# Designing a minibinder against an ECF sigma factor

The target is an RNA polymerase sigma-70 factor of the ECF subfamily from Bacteroidota, or possibly one domain of it. Such factors direct the polymerase to particular promoters.

Target sequence: MTSVKELAEQIRQSDQRAFNKLFDLLWEPMFGYAASLIQDETAAQDLQQEVWIDYWKRRENIQTDNIKAYLYKAMRYKCYNYLRNNKIPDAHLELAETIGVEPAISANADVLDLNFRIDKILASLPQRCQEIFLLSRINELSNKEISQTLNISQRTVENQISLALRRLKKDLEIIRMFLCL

Starting binder, 92 residues: DPVESFRSALSDLLERFVEALSELLDDDSSTPSSFYDLNRRFFREFFNIYMTFASSDDDDDKEFYDFMVDYLYDILKIVFRIFLRRFLRSRR

Here is the predicted structure of the unmutated complex.
């Protein structure tokens, strides 16, 4: 049986199967821990998913003799930040339900709902990607001018613009498909 | 094209996720735990797709896949919450 310490070493070397084994081992107990701290199962799920995403991204830089303790500390930190921020998750659900429930009120309401959804999608982009998209669309800078302004390659500018456009198009298609049940 | 293959795999996953959530809504034996178990399984599959493609050696490709995992995780989160809310309202 592969130990948690051995799994952590394999994960540092980008071993996907080792990651899945650790995930399967720790998911339920970490979920229970987070849910007991914040008394919100949906938020506990979200926070734990963020811990696993962050772990994989940083895996090469994590040096610890006890990865289980590291992950529980990360989980606890996210839980305390959640409680400190006094988040009201139902506000976002109420807005999404409003968008889906009131399409027949007016054409202006439909346009406002669509613009709000686009703004939410744009706000979810990384700051660099959002900045490049705005420089291109609002300030009408060429890819070369954006490249010079931000000190990145033109290929990077092109990739980021393509990413932003695909995300907007795909995100709207998925949400439209879901809302049209 | 690796980027297009990644997008295609994630689009397929999201369609299957919505389909599976719809089946839970229609199943009289479903509980809130059913939804959390489903989400865990789909998150695991989603993350496996990301890990497979994020092994690229190109720094620009790595930044792209790292961005895409965050973006698509946000979509999965929104989709899950909409379905769970519908489920809870249907069982009042």
């Amino acid at each position: 049986m592969t130990s948690v310490k051995e799994l952590a070493e394999q994960i540092r070397q980008s071993d996907q199967r080792a990651f899945n084994k650790l995930f399967d081992l720790l998911w339920e107990p970490m979920f229970g821990y987070a849910a007991s701290l914040i008394q919100d199962e949906t938020a506990a799920q979200d926070l734990q998913q963020e811990v696993w995403i962050d772990y994989w991204k940083r895996r090469e830089n994590i040096q610890t003799d006890n990865i289980k303790a590291y992950l529980y500390k990360a989980m606890r930190y996210k839980c305390y930040n959640y409680l400190r921020n006094n988040k009201i998750p139902d506000a976002h659900l109420e807005l999404a339900e409003t968008i889906g429930v009131e399409p027949a009120i007016s054409a202006n309401a439909d346009v406002l709902d669509l613009n709000f959804r686009i703004d939410k999608i744009l706000a979810s982009l990384p700051q660099r990607c959002q900045e490049i998209f705005l420089l291109s669309r609002i300030n009408e800078l060429s890819n070369k001018e954006i490249s010079q302004t931000l000190n990145i390659s033109q290929r990077t500018v092109e990739n980021q613009i393509s990413l932003a456009l695909r995300r907007l198009k795909k995100d709207l298609e998925i949400i439209r498909m879901f809302l049209c049940l | 094209d690796p980027v297009e293959s990644f997008r295609s795999a994630l689009s397929d996953l999201l369609e299957r996720f919505v389909e599976a959530l719809s089946e839970l809504l229609d199943d009289d034996s479903s509980t809130p735990s059913s939804f959390y178990d489903l989400n865990r399984r789909f998150f695991r599959e989603f993350f496996n797709i990301y890990m497979t493609f994020a092994s690229s050696d190109d720094d620009d490709d790595k930044e792209f896949y790292d961005f895409m995992v965050d973006y698509l995780y946000d979509i999965l989160k929104i989709v899950f919450r909409i379905f769970l809310r519908r489920f809870l309202r249907s069982r009042r």

The site is mostly helical. It includes the target's nonpolar F19, F23, W27, I53 and W56, alongside polar T42, Q45 and D46. The binder meets it with helices 2 and 3. All structures and outcomes here come from computation, and none has been checked by experiment. Each mutant is built from the running best and compared with it.

## F to L at position 43, D to G at 66, I to V at 75

What follows from three smaller side chains in helices 2 and 3?

Predicted binding is greatly reduced, and no reliable complex emerges. The binder's F43 lay against target F23, Q49 and I53, while its D66 made a backbone hydrogen bond with target K57. Position 75 had no consistent partner. Lost nonpolar packing could contribute, but the replacements cannot be separated.

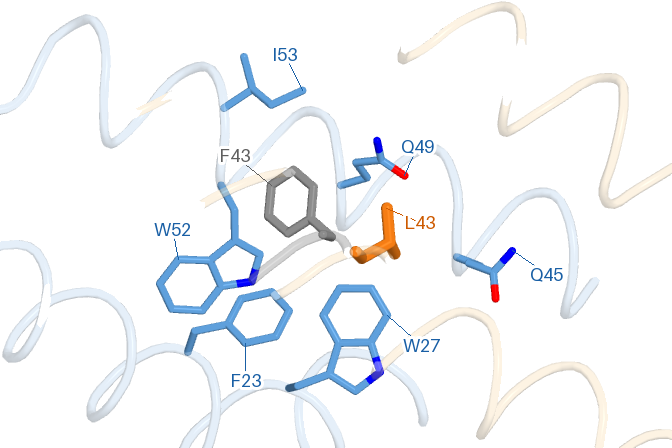
F to L at position 43 near target F23, Q49 and I53, with the old side chain gray, the new one orange and target residues blue. These views use one predicted model apiece and draw its polar contacts as dashes; the text goes by what most predictions agree on, which may be fewer bonds.

## R to E at position 81

How does reversing a charge in helix 3 play out?

Computed binding goes down. Arginine formed a salt bridge with target D46, whereas glutamate puts a negative charge beside it. The shifted binder still touches target T42 and pairs E81 with target R117, apparently too little to compensate.

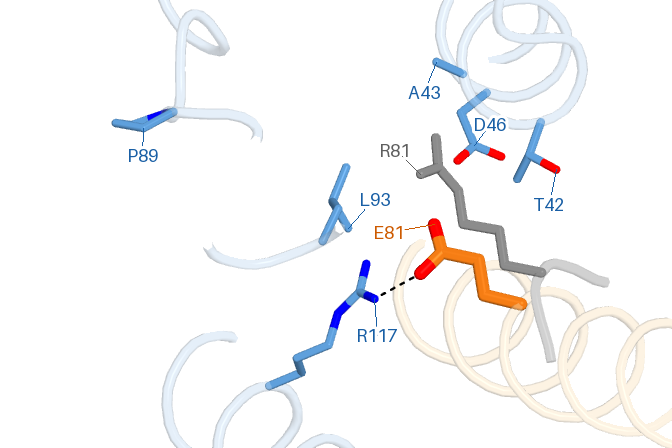
R to E at position 81, with target T42, D46 and R117.

## Y to G at position 36, R to E at 44, F to L at 67

What do two replacements in helix 2 and one in helix 3 bring?

This mutant is expected to be a much weaker binder, and its placement is uncertain. Glycine removes a ring that contacted target E41, T42 and Q45. Glutamate replaces the arginine paired with target D24, inviting repulsion. Either could matter, while the binder's F67 had no regular contact.

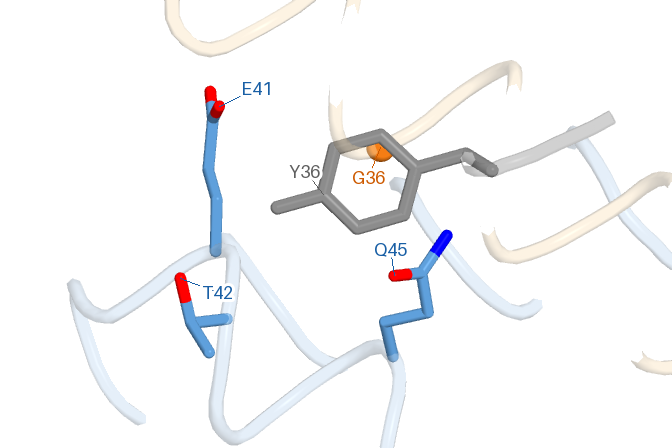
Y to G at position 36, with target E41, T42 and Q45.

## S to D at position 11, M to R at 51, F to H at 67

Does a more polar residue in each helix suit the site?

The mutant is far inferior by the score and has no dependable pose. Of the three original residues, only M51 consistently touched the target, at Q16, F19 and W56. A charge may fit poorly against those rings, though this replacement is not isolated.

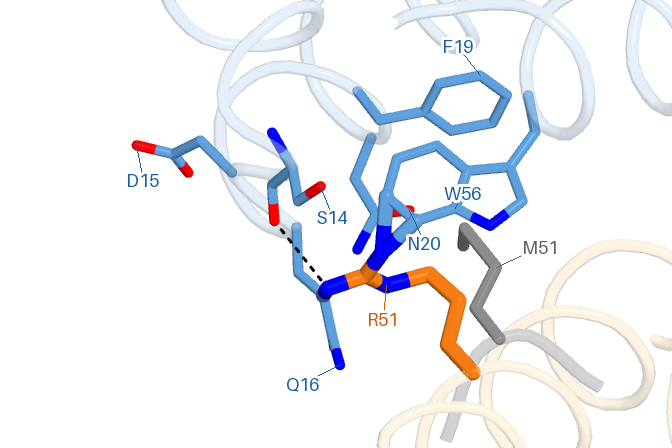
M to R at position 51, with target Q16, F19 and W56.

## R to Q at position 89

Does the charge near the binder's C-terminus matter?

Predicted binding is essentially unchanged, and the running best stays. The salt bridge to target E97 disappears, while a shift brings the binder's Y71 against target I121. That bridge seems dispensable here.

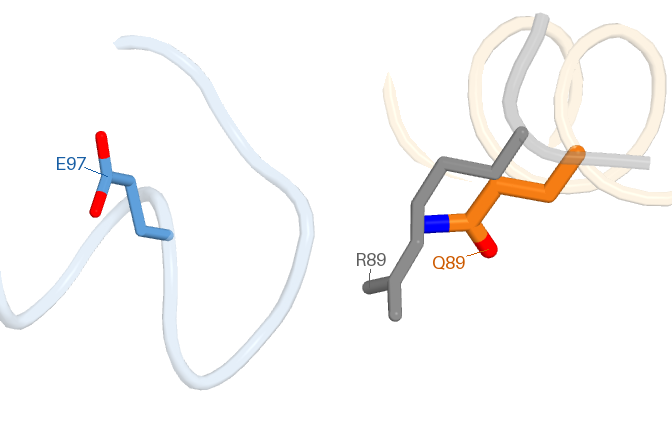
R to Q at position 89, with target E97.

## Y to D at position 36

Can a small acid stand in for this helix 2 tyrosine?

Computed binding goes down sharply, leaving no trustworthy pose. Tyrosine both hydrogen-bonded to target T42 and covered target E41, T42 and Q45. Aspartate probably lacks the size and reach to do the same.

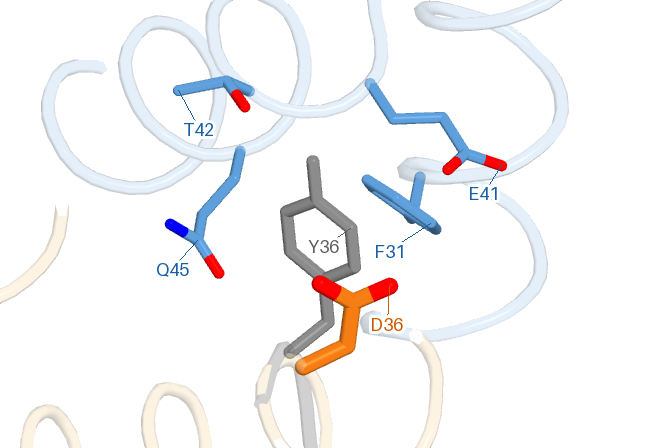
Y to D at position 36, laid onto the earlier pose, with target F31, E41, T42 and Q45.

## D to L at position 66

What happens when this helix 3 acid turns nonpolar?

The mutant is about level by the score and is not kept. Leucine finds no lasting partner, and the backbone hydrogen bond with target K57 goes, as does the salt bridge from the binder's D70 to that lysine. A new hydrogen bond between binder N39 and target Q49 may offset these losses.

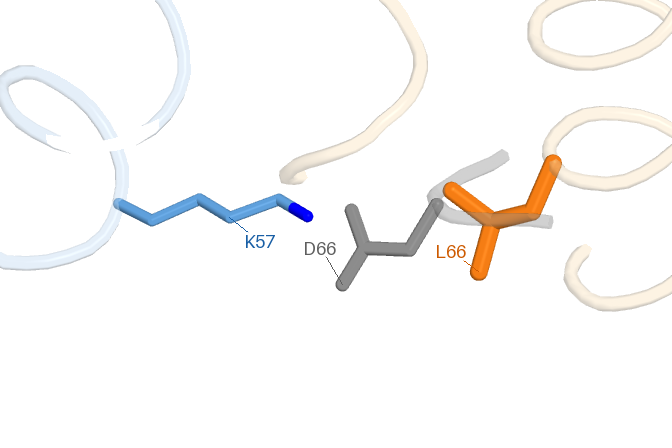
D to L at position 66, with target K57.

## R to N at position 81

How does a neutral amide fare at this helix 3 position?

It is expected to make a weaker binder. Asparagine only grazes target T42 and cannot form a salt bridge with target D46. Since both the acid and the amide fall short, losing arginine's reach and positive charge probably matters, beyond any repulsion.

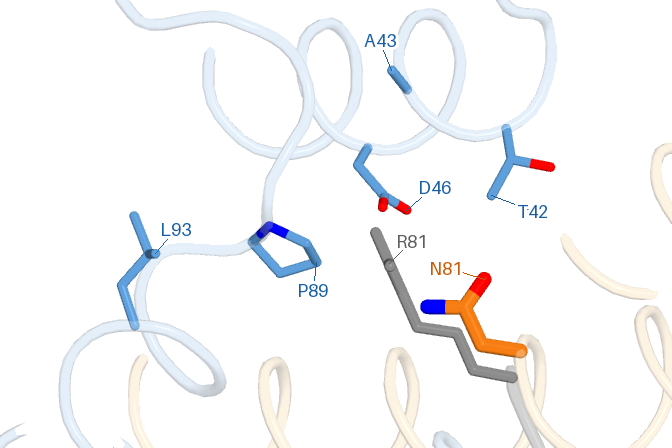
R to N at position 81, with target T42 and D46.

## V to F at position 69

What does a larger nonpolar side chain do here in helix 3?

Predicted binding is greatly improved, and this mutant becomes the running best. Valine only brushed target K57, whereas phenylalanine rests against target I53, plausibly extending the nonpolar interface. As the pose adjusts, the binder's Y50 moves from target W56 to K57, and its F80 reaches target T42.

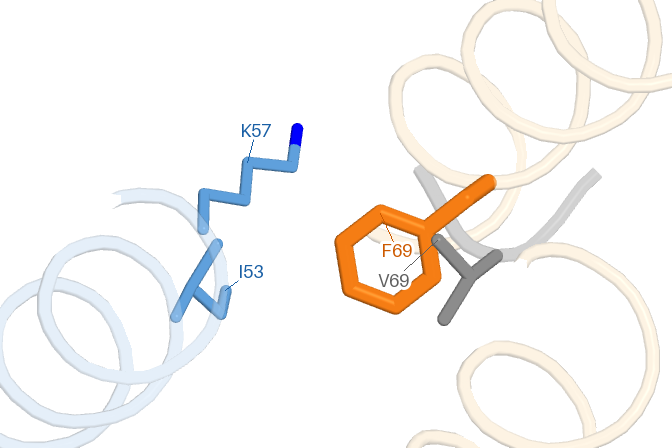
V to F at position 69, with target I53 and K57.

## Y to L at position 36, N to E at 39, F to L at 80

How do replacements across helices 2 and 3 combine?

Together they are far inferior by the score. The binder's L36 loses tyrosine's contacts with target F31 and T42, and its L80 no longer holds target T42 or Q45. Its E39 keeps a hydrogen bond to target Q45 but sits near acidic target D46. Thinner packing and repulsion may both contribute.

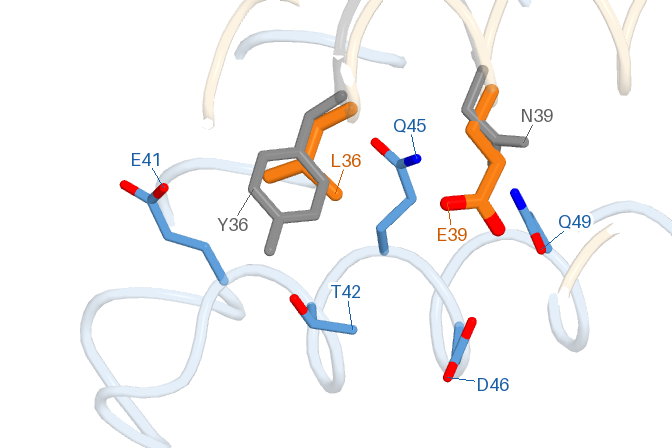
Y to L at position 36 and N to E at 39, with the old binder laid onto the new pose, beside target T42, Q45 and D46.

## F to M at position 47, M to Q at 51, F to L at 83

What comes of exchanging two rings and a methionine?

Computed binding goes down. The binder's M47 retains target F19, I53 and W56 as partners. Its Q51 still touches target F19 and W56 and hydrogen-bonds to target Q16, while position 83 stays out of steady contact. With so much preserved, the contacts do not clearly explain the drop.

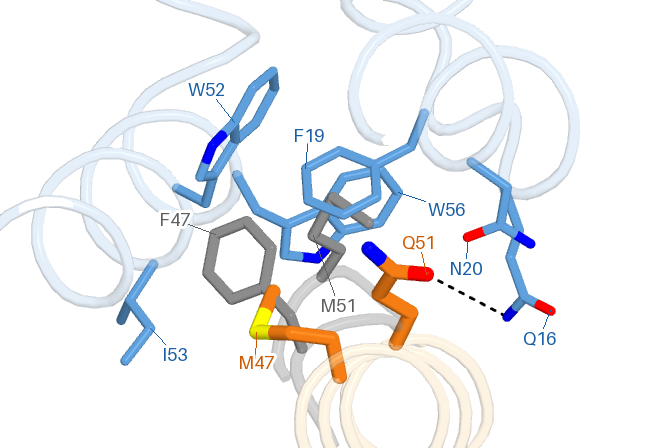
F to M at position 47 and M to Q at 51, with target Q16, F19, I53 and W56.

## E to V at position 15, Y to K at 36, K to D at 77

What is the effect of altering the charge on every helix?

Predicted binding is severely reduced, and the model cannot place the binder with confidence. Position 36 loses its ring, and an acid replaces the lysine that lay against target D46. Both are plausible costs, whereas the binder's E15 had no regular target partner.

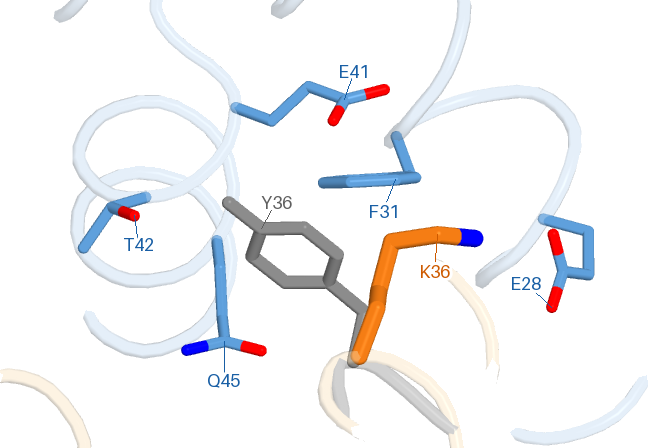
Y to K at position 36, laid onto the earlier pose, with target F31, E41, T42 and Q45.

## R to K at position 44, F to K at 64, F to Y at 83

How do a swap of bases in helix 2 and two replacements in helix 3 compare?

The mutant is superior by the score and becomes the running best, carrying all three forward. The binder's K44 preserves the salt bridge to target D24 and the packing against target N20 and F23. Its K64 has no consistent contact, and its Y83 just skims target E102. The shifted pose adds contacts with target L93, E94 and D113, which may help, but no single replacement can be credited.

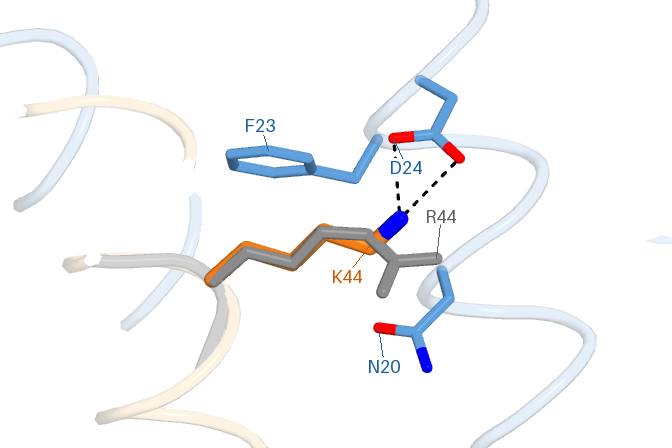
R to K at position 44, with the old binder laid onto the new pose, beside target N20, F23 and D24.

## N to L at position 39, Y to F at 71, R to K at 86

What results from one replacement in helix 2 and two conservative ones in helix 3?

A much weaker binder is expected. Leucine cannot keep asparagine's hydrogen bond to target Q45. Phenylalanine lacks tyrosine's hydrogen bond to target D113 and leaves target I175 and L179 for I121. Lysine loses the salt bridge to target E102. These losses may add up, in unknown shares.

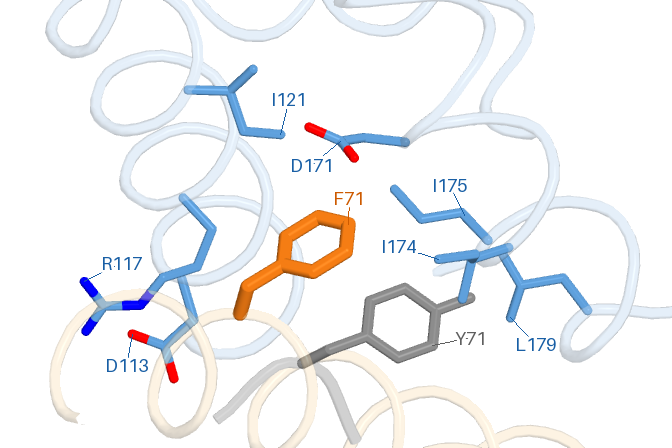
Y to F at position 71, with target D113, I121, I175 and L179.

## N to E at position 39

What does an acid do on its own at this helix 2 position?

Computed binding goes down steeply. Glutamate still touches target Q45, but the hydrogen bond is gone and its charge approaches target D46. The binder shifts, and its Y36 and Y73 lose hydrogen bonds to the target backbone. This spot seems to prefer a neutral, polar side chain.

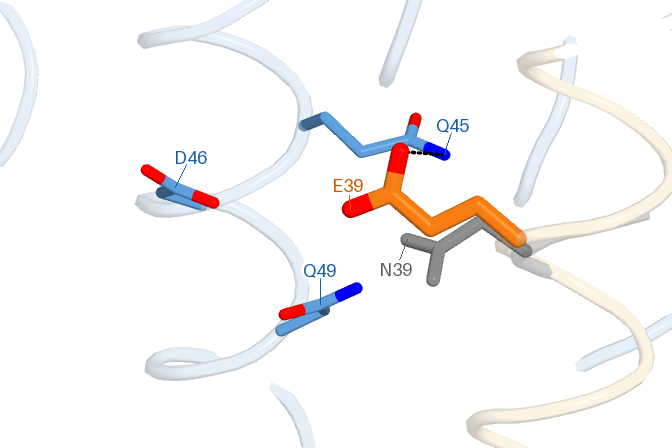
N to E at position 39, with the old binder laid onto the new pose, beside target Q45, D46 and Q49.

## N to L at position 39, M to H at 51, M to W at 68

How does the binder respond to a leucine and two new rings?

It is far inferior by the score, with no credible docking arrangement. Leucine cannot hydrogen-bond through its side chain to target Q45, and histidine may fit target F19 and W56 less well than methionine. Tryptophan adds bulk where the binder only grazed target F178. The cause remains unresolved.

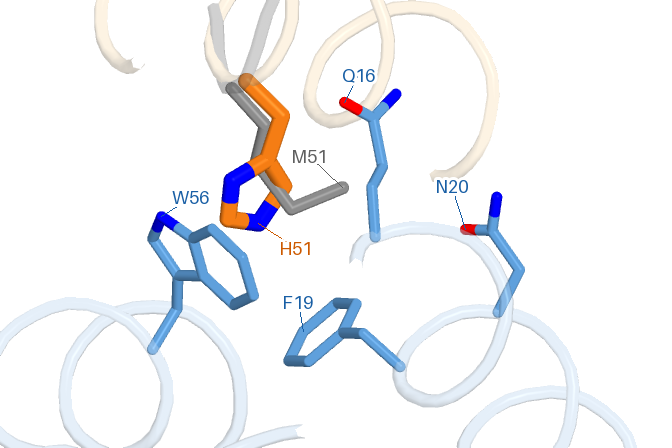
M to H at position 51, laid onto the earlier pose, with target Q16, F19 and W56.

## What this target wants from a binder

The overall best design carries V to F at position 69, R to K at 44, F to K at 64 and F to Y at 83. Its predicted binding is greatly improved over the start, and its interface is modelled with confidence.

Final sequence: DPVESFRSALSDLLERFVEALSELLDDDSSTPSSFYDLNRRFFKEFFNIYMTFASSDDDDDKEKYDFMFDYLYDILKIVFRIYLRRFLRSRR

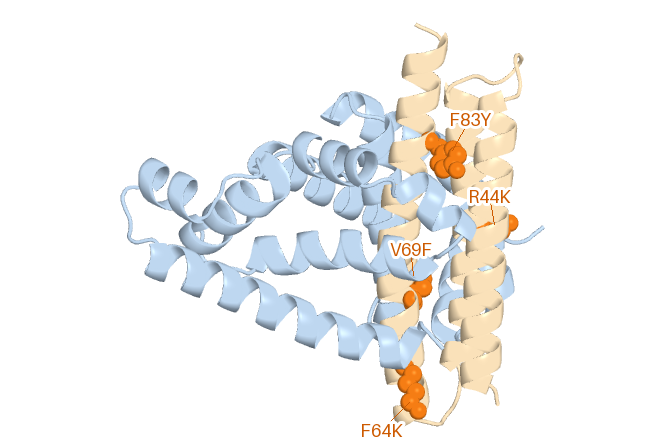
The final complex, with the target pale blue, the binder pale orange and side chains that differ from the start as orange spheres.

The predictions favor a large nonpolar side chain at binder position 69, against target I53. They also favor tyrosine at 36 over target T42 and Q45, a neutral hydrogen-bonding amide at 39, and arginine at 81 for target D46. Single replacements inform each of these preferences.

Combined replacements more tentatively support keeping the binder's F43, F47 and M51 on the target's nonpolar patch, F80 beside target Q45, Y71 at target D113, R86 at target E102, and a positive charge at 44 for target D24. Binder positions 66 and 89 appear tolerant. The predictions argue against removing the ring at 36 or placing acids near target D46.